Researcher: The target is an HRDC domain-containing protein from Paenibacillus: TGGSSGRRDRSRVRDLSPSAVNETVFEQLRLIRRELAGREHVPSYIIFNDATLREMSVVCPQTEAEMLRVKGVGEVKYRKYGKPFLEFFQNEM

The starting antibody Fv, with each chain numbered sequentially, is: VH: EVKLVESGGGLVKPGGSLKLSCAASGFIFAVAHMSWVRQTADKRLEWVASILFVGKIDYSGSVKGRFTISRDIARNILYLQMSSLRSEDTAMYYCARLALGYYYLEYWGQGTLVTVSA VL: DVVVTQTPLSLPVSLGDQASISCRSSQSLLDSFGDNLLEWYLQKPGQSPKLLIYKASNRFSGVPDRFSGSGSGTDFTLKISRVEAEDLGVYYCFQSLHLPLTFGGGTKLEIK

Structure prediction before any mutation:
Amino acid sequence: TGGSSGRRDRSRVRDLSPSAVNETVFEQLRLIRRELAGREHVPSYIIFNDATLREMSVVCPQTEAEMLRVKGVGEVKYRKYGKPFLEFFQNEM
Amino acid sequence: EVKLVESGGGLVKPGGSLKLSCAASGFIFAVAHMSWVRQTADKRLEWVASILFVGKIDYSGSVKGRFTISRDIARNILYLQMSSLRSEDTAMYYCARLALGYYYLEYWGQGTLVTVSA
Amino acid sequence: DVVVTQTPLSLPVSLGDQASISCRSSQSLLDSFGDNLLEWYLQKPGQSPKLLIYKASNRFSGVPDRFSGSGSGTDFTLKISRVEAEDLGVYYCFQSLHLPLTFGGGTKLEIK
Repeated sequence: TGGSSGRRDRSRVRDLSPSAVNETVFEQLRLIRRELAGREHVPSYIIFNDATLREMSVVCPQTEAEMLRVKGVGEVKYRKYGKPFLEFFQNEM
Repeated sequence: EVKLVESGGGLVKPGGSLKLSCAASGFIFAVAHMSWVRQTADKRLEWVASILFVGKIDYSGSVKGRFTISRDIARNILYLQMSSLRSEDTAMYYCARLALGYYYLEYWGQGTLVTVSA
Repeated sequence: DVVVTQTPLSLPVSLGDQASISCRSSQSLLDSFGDNLLEWYLQKPGQSPKLLIYKASNRFSGVPDRFSGSGSGTDFTLKISRVEAEDLGVYYCFQSLHLPLTFGGGTKLEIK
């Protein structure tokens, strides 16, 4: 993993092609999802599907407004499950 | 099944130190928020400290500067290092797993008793 | 600091009675998600506390439906529709929105 060098804005500006960084973030998001799904007693895709988590890993949202603009993140799902994912970005990215 | 087991309590003199441990299982510890809460002899409950999975730490004002919360993620252990102990720190100390993304306590351990007495 | 105040301090009941416990917060517990971050715990004699109700009105896993929570903002109530012997102990409300996190002083539910 090469660590994150991305900026926090609505359109992600890439100085490099950081696919290794995106994969590391994606795997952390999948870990959060796995724990949530276990606690909620639902399949993982009920939380957020992989496409949505990959979009999060690209956008790196820092605010509620940014998270709600991520493709696959609607207000209902965000209210139910979004908090630990936003918390991850606010403290790790 | 979630299991939390505290240990390390005992009798200590004022000004002394003690380190509590909480062995955790039944969940992914690396993505868990954890807290210490204590209960005094009069049955009042007091939040002591929290550590979020991202490493953010918060302390109650009564222990800030004297207690340190930490964890060993590889071994699934939560710690509370207590220093400069006072008689008012006498309590049953519980570790707890919080709801993910929140500060409310879903599961509590059995507790470990700390007595601070001359 | 947010103060949460429970009433009554002691609640003597007969088995089968309805019981009601009040918790009032010095500040609103409504978060930006629309959730009221007020919890109820029960500590039975000789045991650690256990979660009953989270986010004001949601029963935690395994909690019987005779327990219900209600309220919003600053005023909250826990009701037990038919008290059973296993329900005896000390009930605590807890606000989980504002640091420092704070518990109510407890309500002892006991047989009269």

What is the site like?

Modeller: It is helical, with hydrophobic L31, I32, L36, P84 and F88 among charged residues such as E35, R39, R79, K83 and E87. The structures are predicted, and every binding outcome is computed from them, not measured. The parent in each comparison is the best design so far.

Researcher: Heavy-chain V31 in CDR-H1 packs against target L31, I32 and E35, and heavy-chain E106 in CDR-H3 forms a salt bridge with target R39. Does V31->Y with E106->W lose or gain affinity?

Modeller: It loses a great deal of predicted affinity, and no reliable pose emerges. Tyrosine may crowd the helix, and tryptophan cannot form the salt bridge, so either could be responsible.

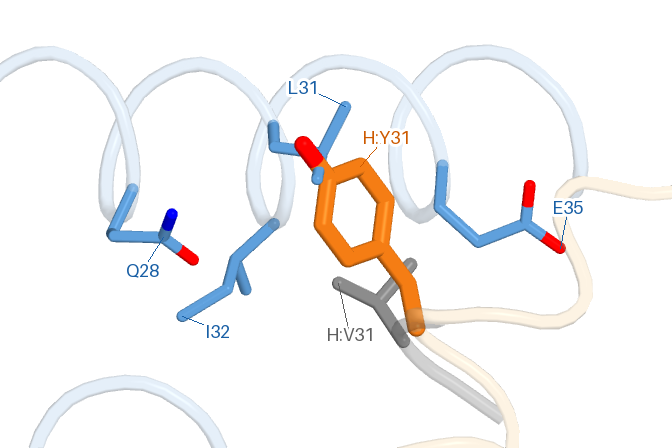
Heavy-chain V31->Y is overlaid on the parent's pose near target L31, I32 and E35, with the old side chain gray, the new one orange and target residues blue. The close-ups each come from a single predicted structure, whose polar contacts are dashed; the discussion ignores those that don't recur across predictions.

Researcher: Heavy-chain F27 only grazes target E35. Is F27->A a gain, loss or wash?

Modeller: A large predicted loss, with no dependable pose. So faint a contact doesn't explain it, though the ring may support the shape of CDR-H1.

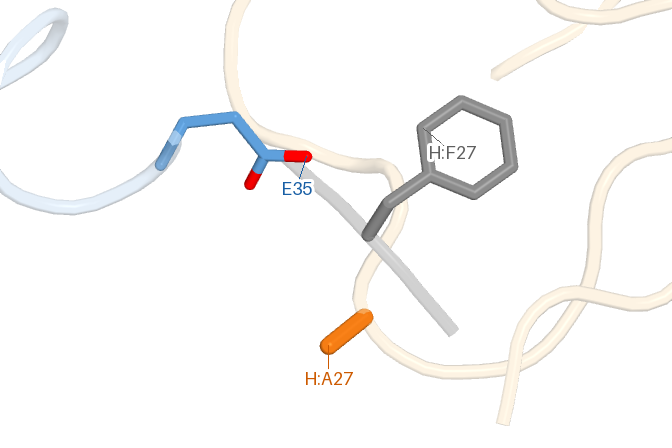
Heavy-chain F27->A is overlaid near target E35.

Researcher: Back at the heavy-chain valine on the helix and the glutamate paired with target R39, how do V31->N and E106->D change binding?

Modeller: They badly erode predicted binding, leaving the pose uncertain. Aspartate keeps the charge, so I suspect the polar asparagine against hydrophobic residues, but this variant can't separate them.

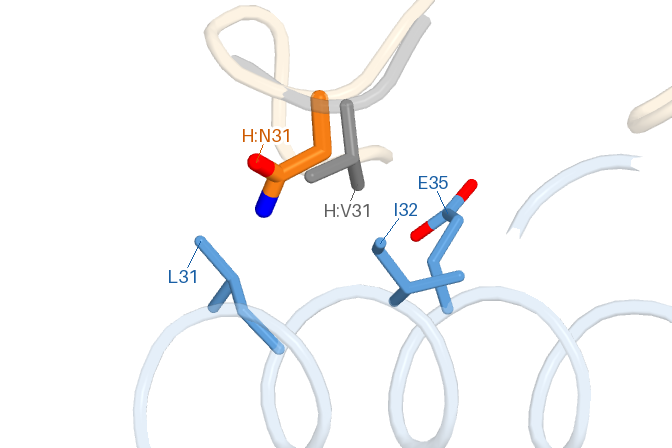
Heavy-chain V31->N is overlaid near target L31, I32 and E35.

Researcher: True or false: heavy-chain V31->E alone, at that same contact, binds less tightly than the parent.

Modeller: True, far less tightly in the prediction, with no settled pose. A carboxylate probably suits neither the hydrophobic surface nor the neighbouring target E35.

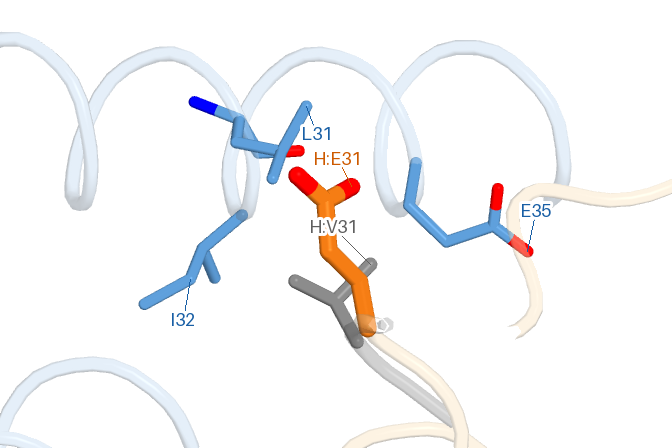
Heavy-chain V31->E is overlaid near target L31, I32 and E35.

Researcher: Heavy-chain L100 rests on target L36 and P84, while heavy-chain G101 brushes target K83, P84 and E87. Is binding impaired by L100->F with G101->R?

Modeller: Yes, predicted binding is severely impaired, and the pose is unreliable. Both mutations add bulk where CDR-H3 may have little room.

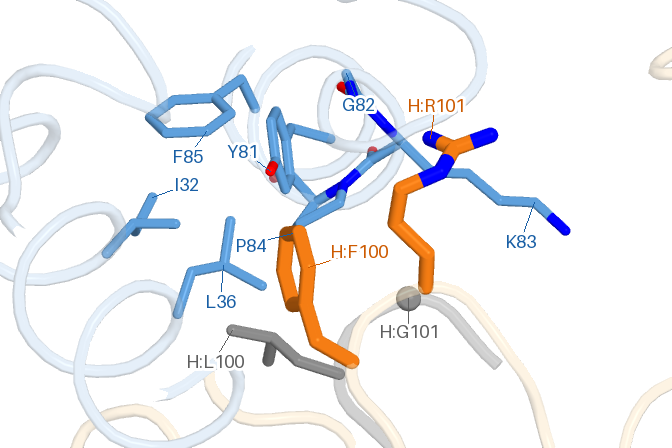
Heavy-chain L100->F and G101->R are overlaid near target L36, K83 and P84.

Researcher: Take those two heavy-chain packing residues, V31 and L100. Does V31->P with L100->V lose or gain affinity?

Modeller: Predicted affinity falls steeply, with no trustworthy pose. Proline could distort CDR-H1, or the shorter valine could fall short of target L36 and P84.

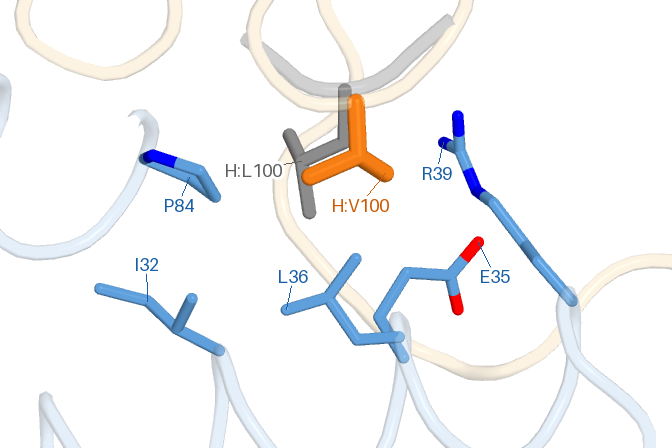
Heavy-chain L100->V is overlaid near target L36 and P84.

Researcher: And heavy-chain L100->F by itself, against target L36 and P84: gain, loss or wash?

Modeller: A large predicted loss, again without a firm pose. This mutation is enough on its own, which suggests that the spot needs leucine's shape as well as its hydrophobicity.

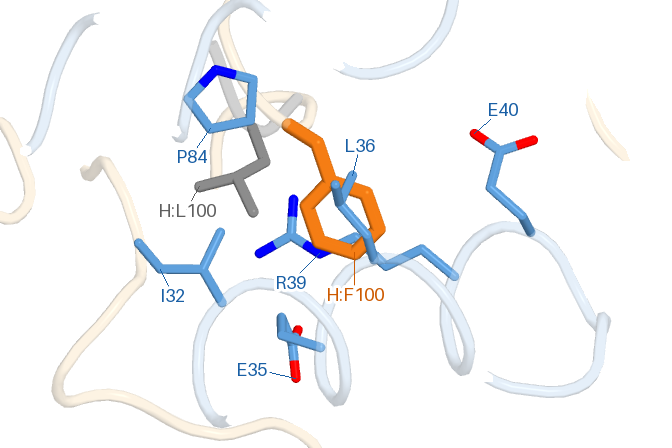
Heavy-chain L100->F is overlaid near target I32, L36 and P84.

Researcher: Heavy-chain H33 hydrogen-bonds to target E87. What does H33->D do to binding?

Modeller: It boosts predicted binding, and this variant becomes the parent. The contacts don't explain why: the hydrogen bond gives way to a like charge near E87, and heavy-chain V54 stops packing on that residue.

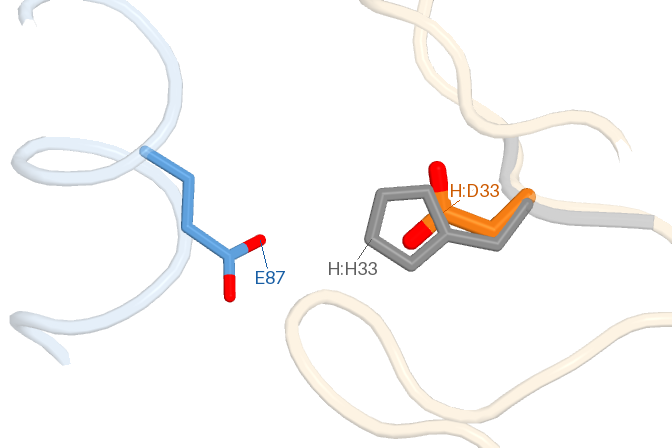
Heavy-chain H33->D is shown with target E87.

Researcher: Heavy-chain I28 packs on target L31, R34 and E35, with a backbone hydrogen bond to E35. Heavy-chain G101 now has a backbone hydrogen bond to target K83. True or false: I28->P with G101->Q binds less tightly.

Modeller: True, predicted binding is much weaker and the pose is unresolved. Proline has no backbone NH to donate, and glutamine may not fit where glycine does.

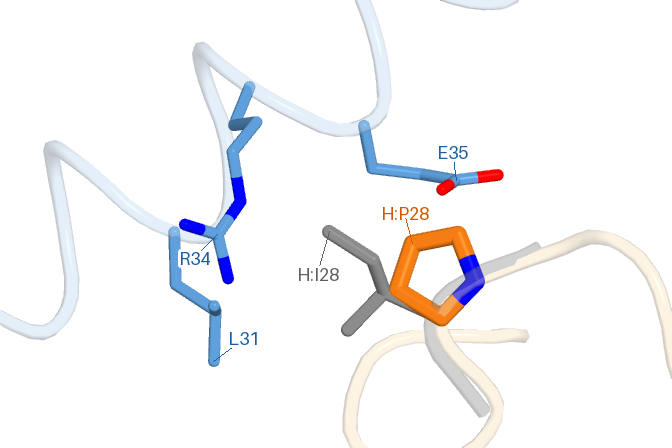
Heavy-chain I28->P is overlaid near target L31, R34 and E35.

Researcher: Heavy-chain L52, unlike I28, has no steady target contact. Is binding impaired by I28->P with L52->S?

Modeller: Yes, heavily, by prediction. Proline touches only target E35 and loses the hydrogen bond, while serine makes no steady contact either. That points toward the proline, though it is never tried alone.

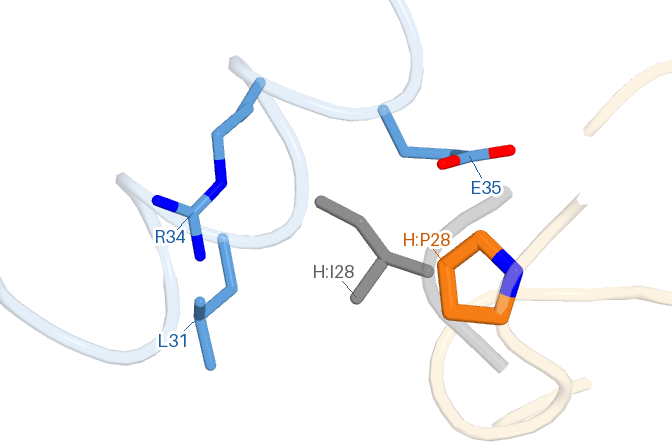
Heavy-chain I28->P is shown with target L31, R34 and E35.

Researcher: Heavy-chain F53 packs on target I32. Heavy-chain R97 forms a salt bridge with target E35 and lies against R39, despite their like charges. Does F53->Y with R97->F lose or gain affinity?

Modeller: It loses much of its predicted affinity and has no convincing pose. Removing the salt bridge or pushing a hydroxyl into a hydrophobic patch could each be the cause.

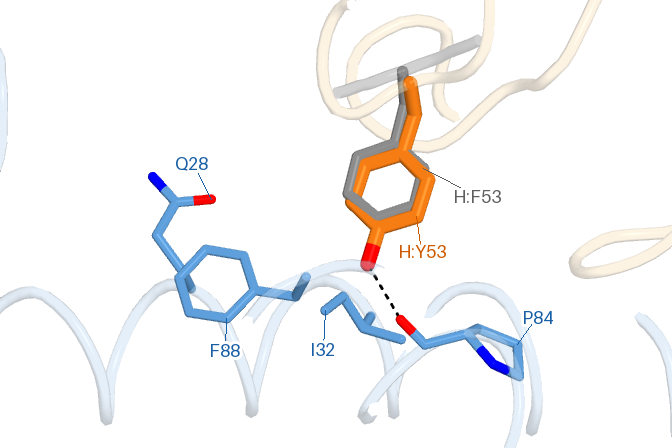
Heavy-chain F53->Y is shown with target I32, P84 and F88.

Researcher: Heavy-chain Y102 packs against target K83. Combine Y102->N with R97->Y, replacing the arginine paired with target E35: gain, loss or wash?

Modeller: A large predicted loss, with the pose in doubt. Both variants lacking R97 fare badly, which suggests that its charge matters, but each carries a second mutation.

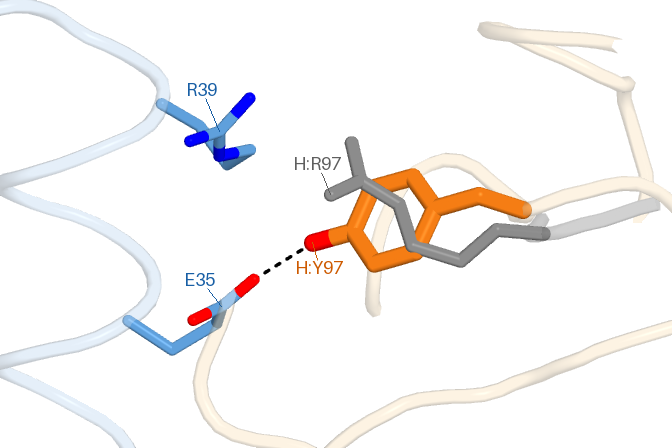
Heavy-chain R97->Y is shown with target E35 and R39.

Researcher: With heavy-chain Y102 on target K83 and heavy-chain E106 paired with target R39, how do Y102->D and E106->D change binding?

Modeller: They boost predicted binding, and both carry forward. D102 forms a salt bridge with K83 and D106 keeps the one with R39, although light-chain K55 now sits near the like-charged K83. The new charge pair is a plausible reason, but neither mutation is isolated.

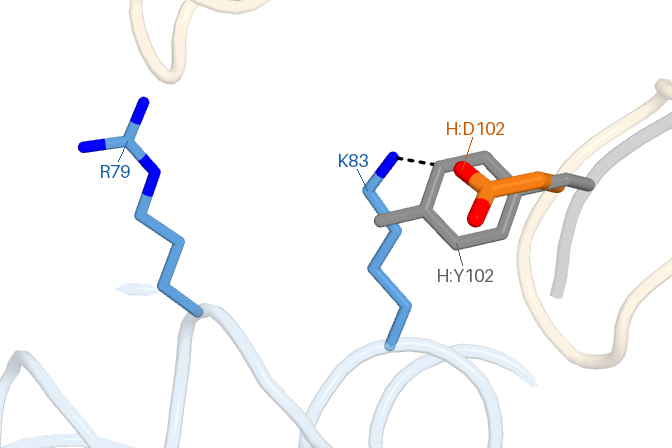
Heavy-chain Y102->D is shown with target R79 and K83.

Researcher: Heavy-chain L52 still lacks a steady contact. Light-chain F33 in CDR-L1 packs on target E64, Y78 and K83, and its backbone hydrogen-bonds to R79. True or false: heavy-chain L52->R with light-chain F33->L binds less tightly.

Modeller: False; it is predicted to bind more tightly and becomes the parent. R52 packs on target E87 and forms a salt bridge with it, and heavy-chain V54 regains its contact there. Light-chain L33 packs on target Y78 and R79 and keeps its hydrogen bond, while light-chain G34 adds a backbone bond to R79. Either mutation, or both, may be helping.

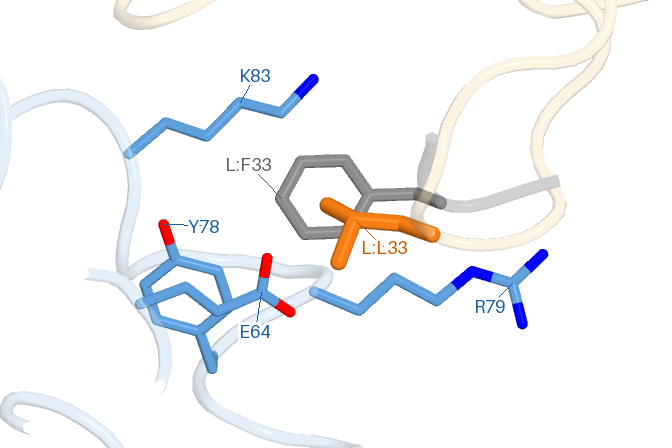
Light-chain F33->L is shown with target E64, Y78, R79 and K83.

Researcher: In this parent, heavy-chain F53 lies against target I32, P84 and F88. Is binding impaired by F53->D?

Modeller: Yes, predicted binding drops sharply and no stable pose appears. A small charged group is probably a poor substitute for a nonpolar ring on this patch.

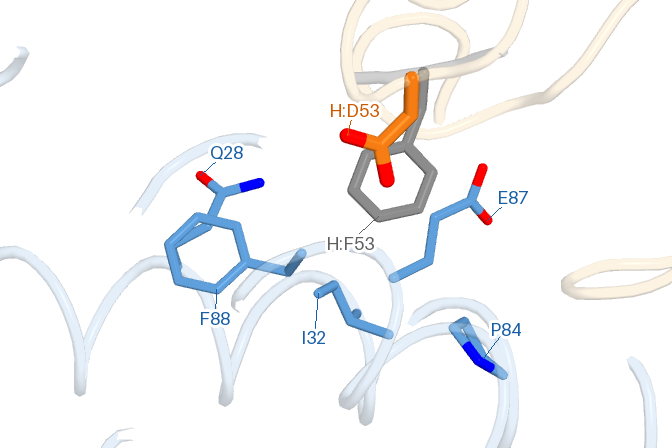
Heavy-chain F53->D is overlaid near target I32, P84 and F88.

Researcher: Heavy-chain I57 makes no steady contact, and light-chain L33 sits on target Y78 and R79. Does I57->T with L33->N lose or gain affinity?

Modeller: It loses predicted affinity, though less drastically than the earlier losses. T57 makes no steady contact, and N33 keeps the backbone bond to R79 but not the packing. Light-chain G34 loses its bond to R79, and heavy-chain V54 leaves target E92. The missing hydrophobic packing may be the main cost.

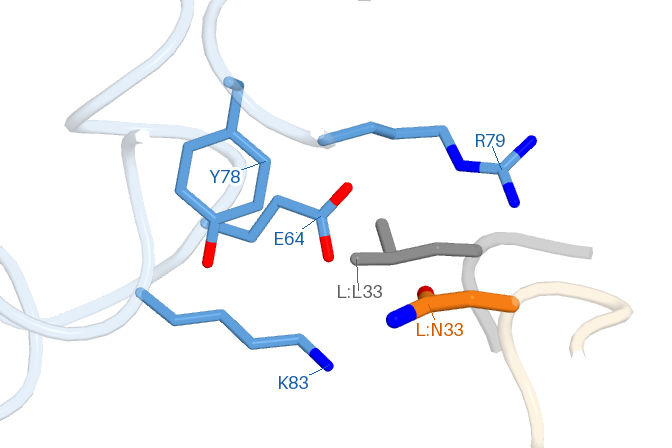
Light-chain L33->N is shown with target Y78 and R79.

Researcher: The backbone of heavy-chain L98 hydrogen-bonds to target R39, and heavy-chain D102 pairs with target K83. Is L98->R with D102->Q a gain, loss or wash?

Modeller: A large predicted loss. R98 keeps the backbone bond, but Q102 only skims K83. Heavy-chain D106 loses its salt bridge with R39, and packing disappears between heavy-chain V54 and target E92, and between light-chain L33 and target R79. Adding a positive charge and removing a negative one probably both work against these basic residues.

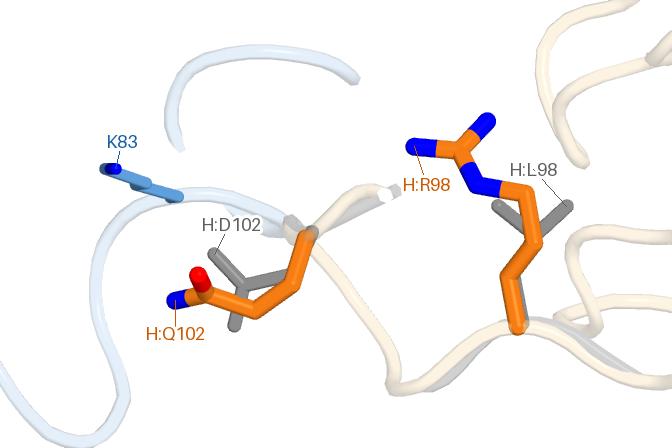
Heavy-chain L98->R and D102->Q are shown with target K83.

Researcher: Which design is best overall?

Modeller: The one carrying heavy-chain H33->D, L52->R, Y102->D and E106->D, plus light-chain F33->L. Its predicted binding is far better than the start's, and its modelled interface is confident: VH: EVKLVESGGGLVKPGGSLKLSCAASGFIFAVADMSWVRQTADKRLEWVASIRFVGKIDYSGSVKGRFTISRDIARNILYLQMSSLRSEDTAMYYCARLALGDYYLDYWGQGTLVTVSA VL: DVVVTQTPLSLPVSLGDQASISCRSSQSLLDSLGDNLLEWYLQKPGQSPKLLIYKASNRFSGVPDRFSGSGSGTDFTLKISRVEAEDLGVYYCFQSLHLPLTFGGGTKLEIK

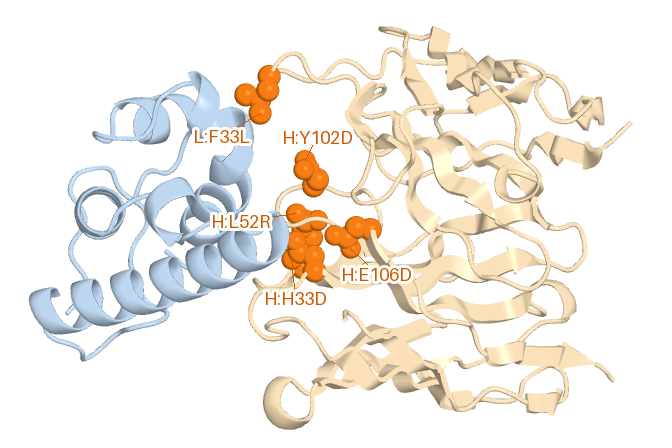
The final complex has the target in pale blue and the binder in pale orange, with side chains that differ from the start as orange spheres.

Researcher: What does this target want from a binder?

Modeller: The predictions favor well-fitted hydrophobic side chains: heavy-chain I28 and V31 on the target's L31 to E35 stretch, F53 on target I32, P84 and F88, and L100 on target L36 and P84, with light-chain L33 on target Y78 and R79.

Around these they favor complementary charges. Heavy-chain R97 and R52 meet target E35 and E87, heavy-chain D106 and D102 meet target R39 and K83, and light-chain D31 and D35 meet target K83 and R79. Heavy-chain D33 is a favored but unexplained exception.

On the heavy chain, single mutations argue against acids at 31 or 53, phenylalanine at 100, and trimming F27 to alanine. Paired mutations argue, less firmly, against proline at 28, larger residues at 101, and giving up the salt bridges.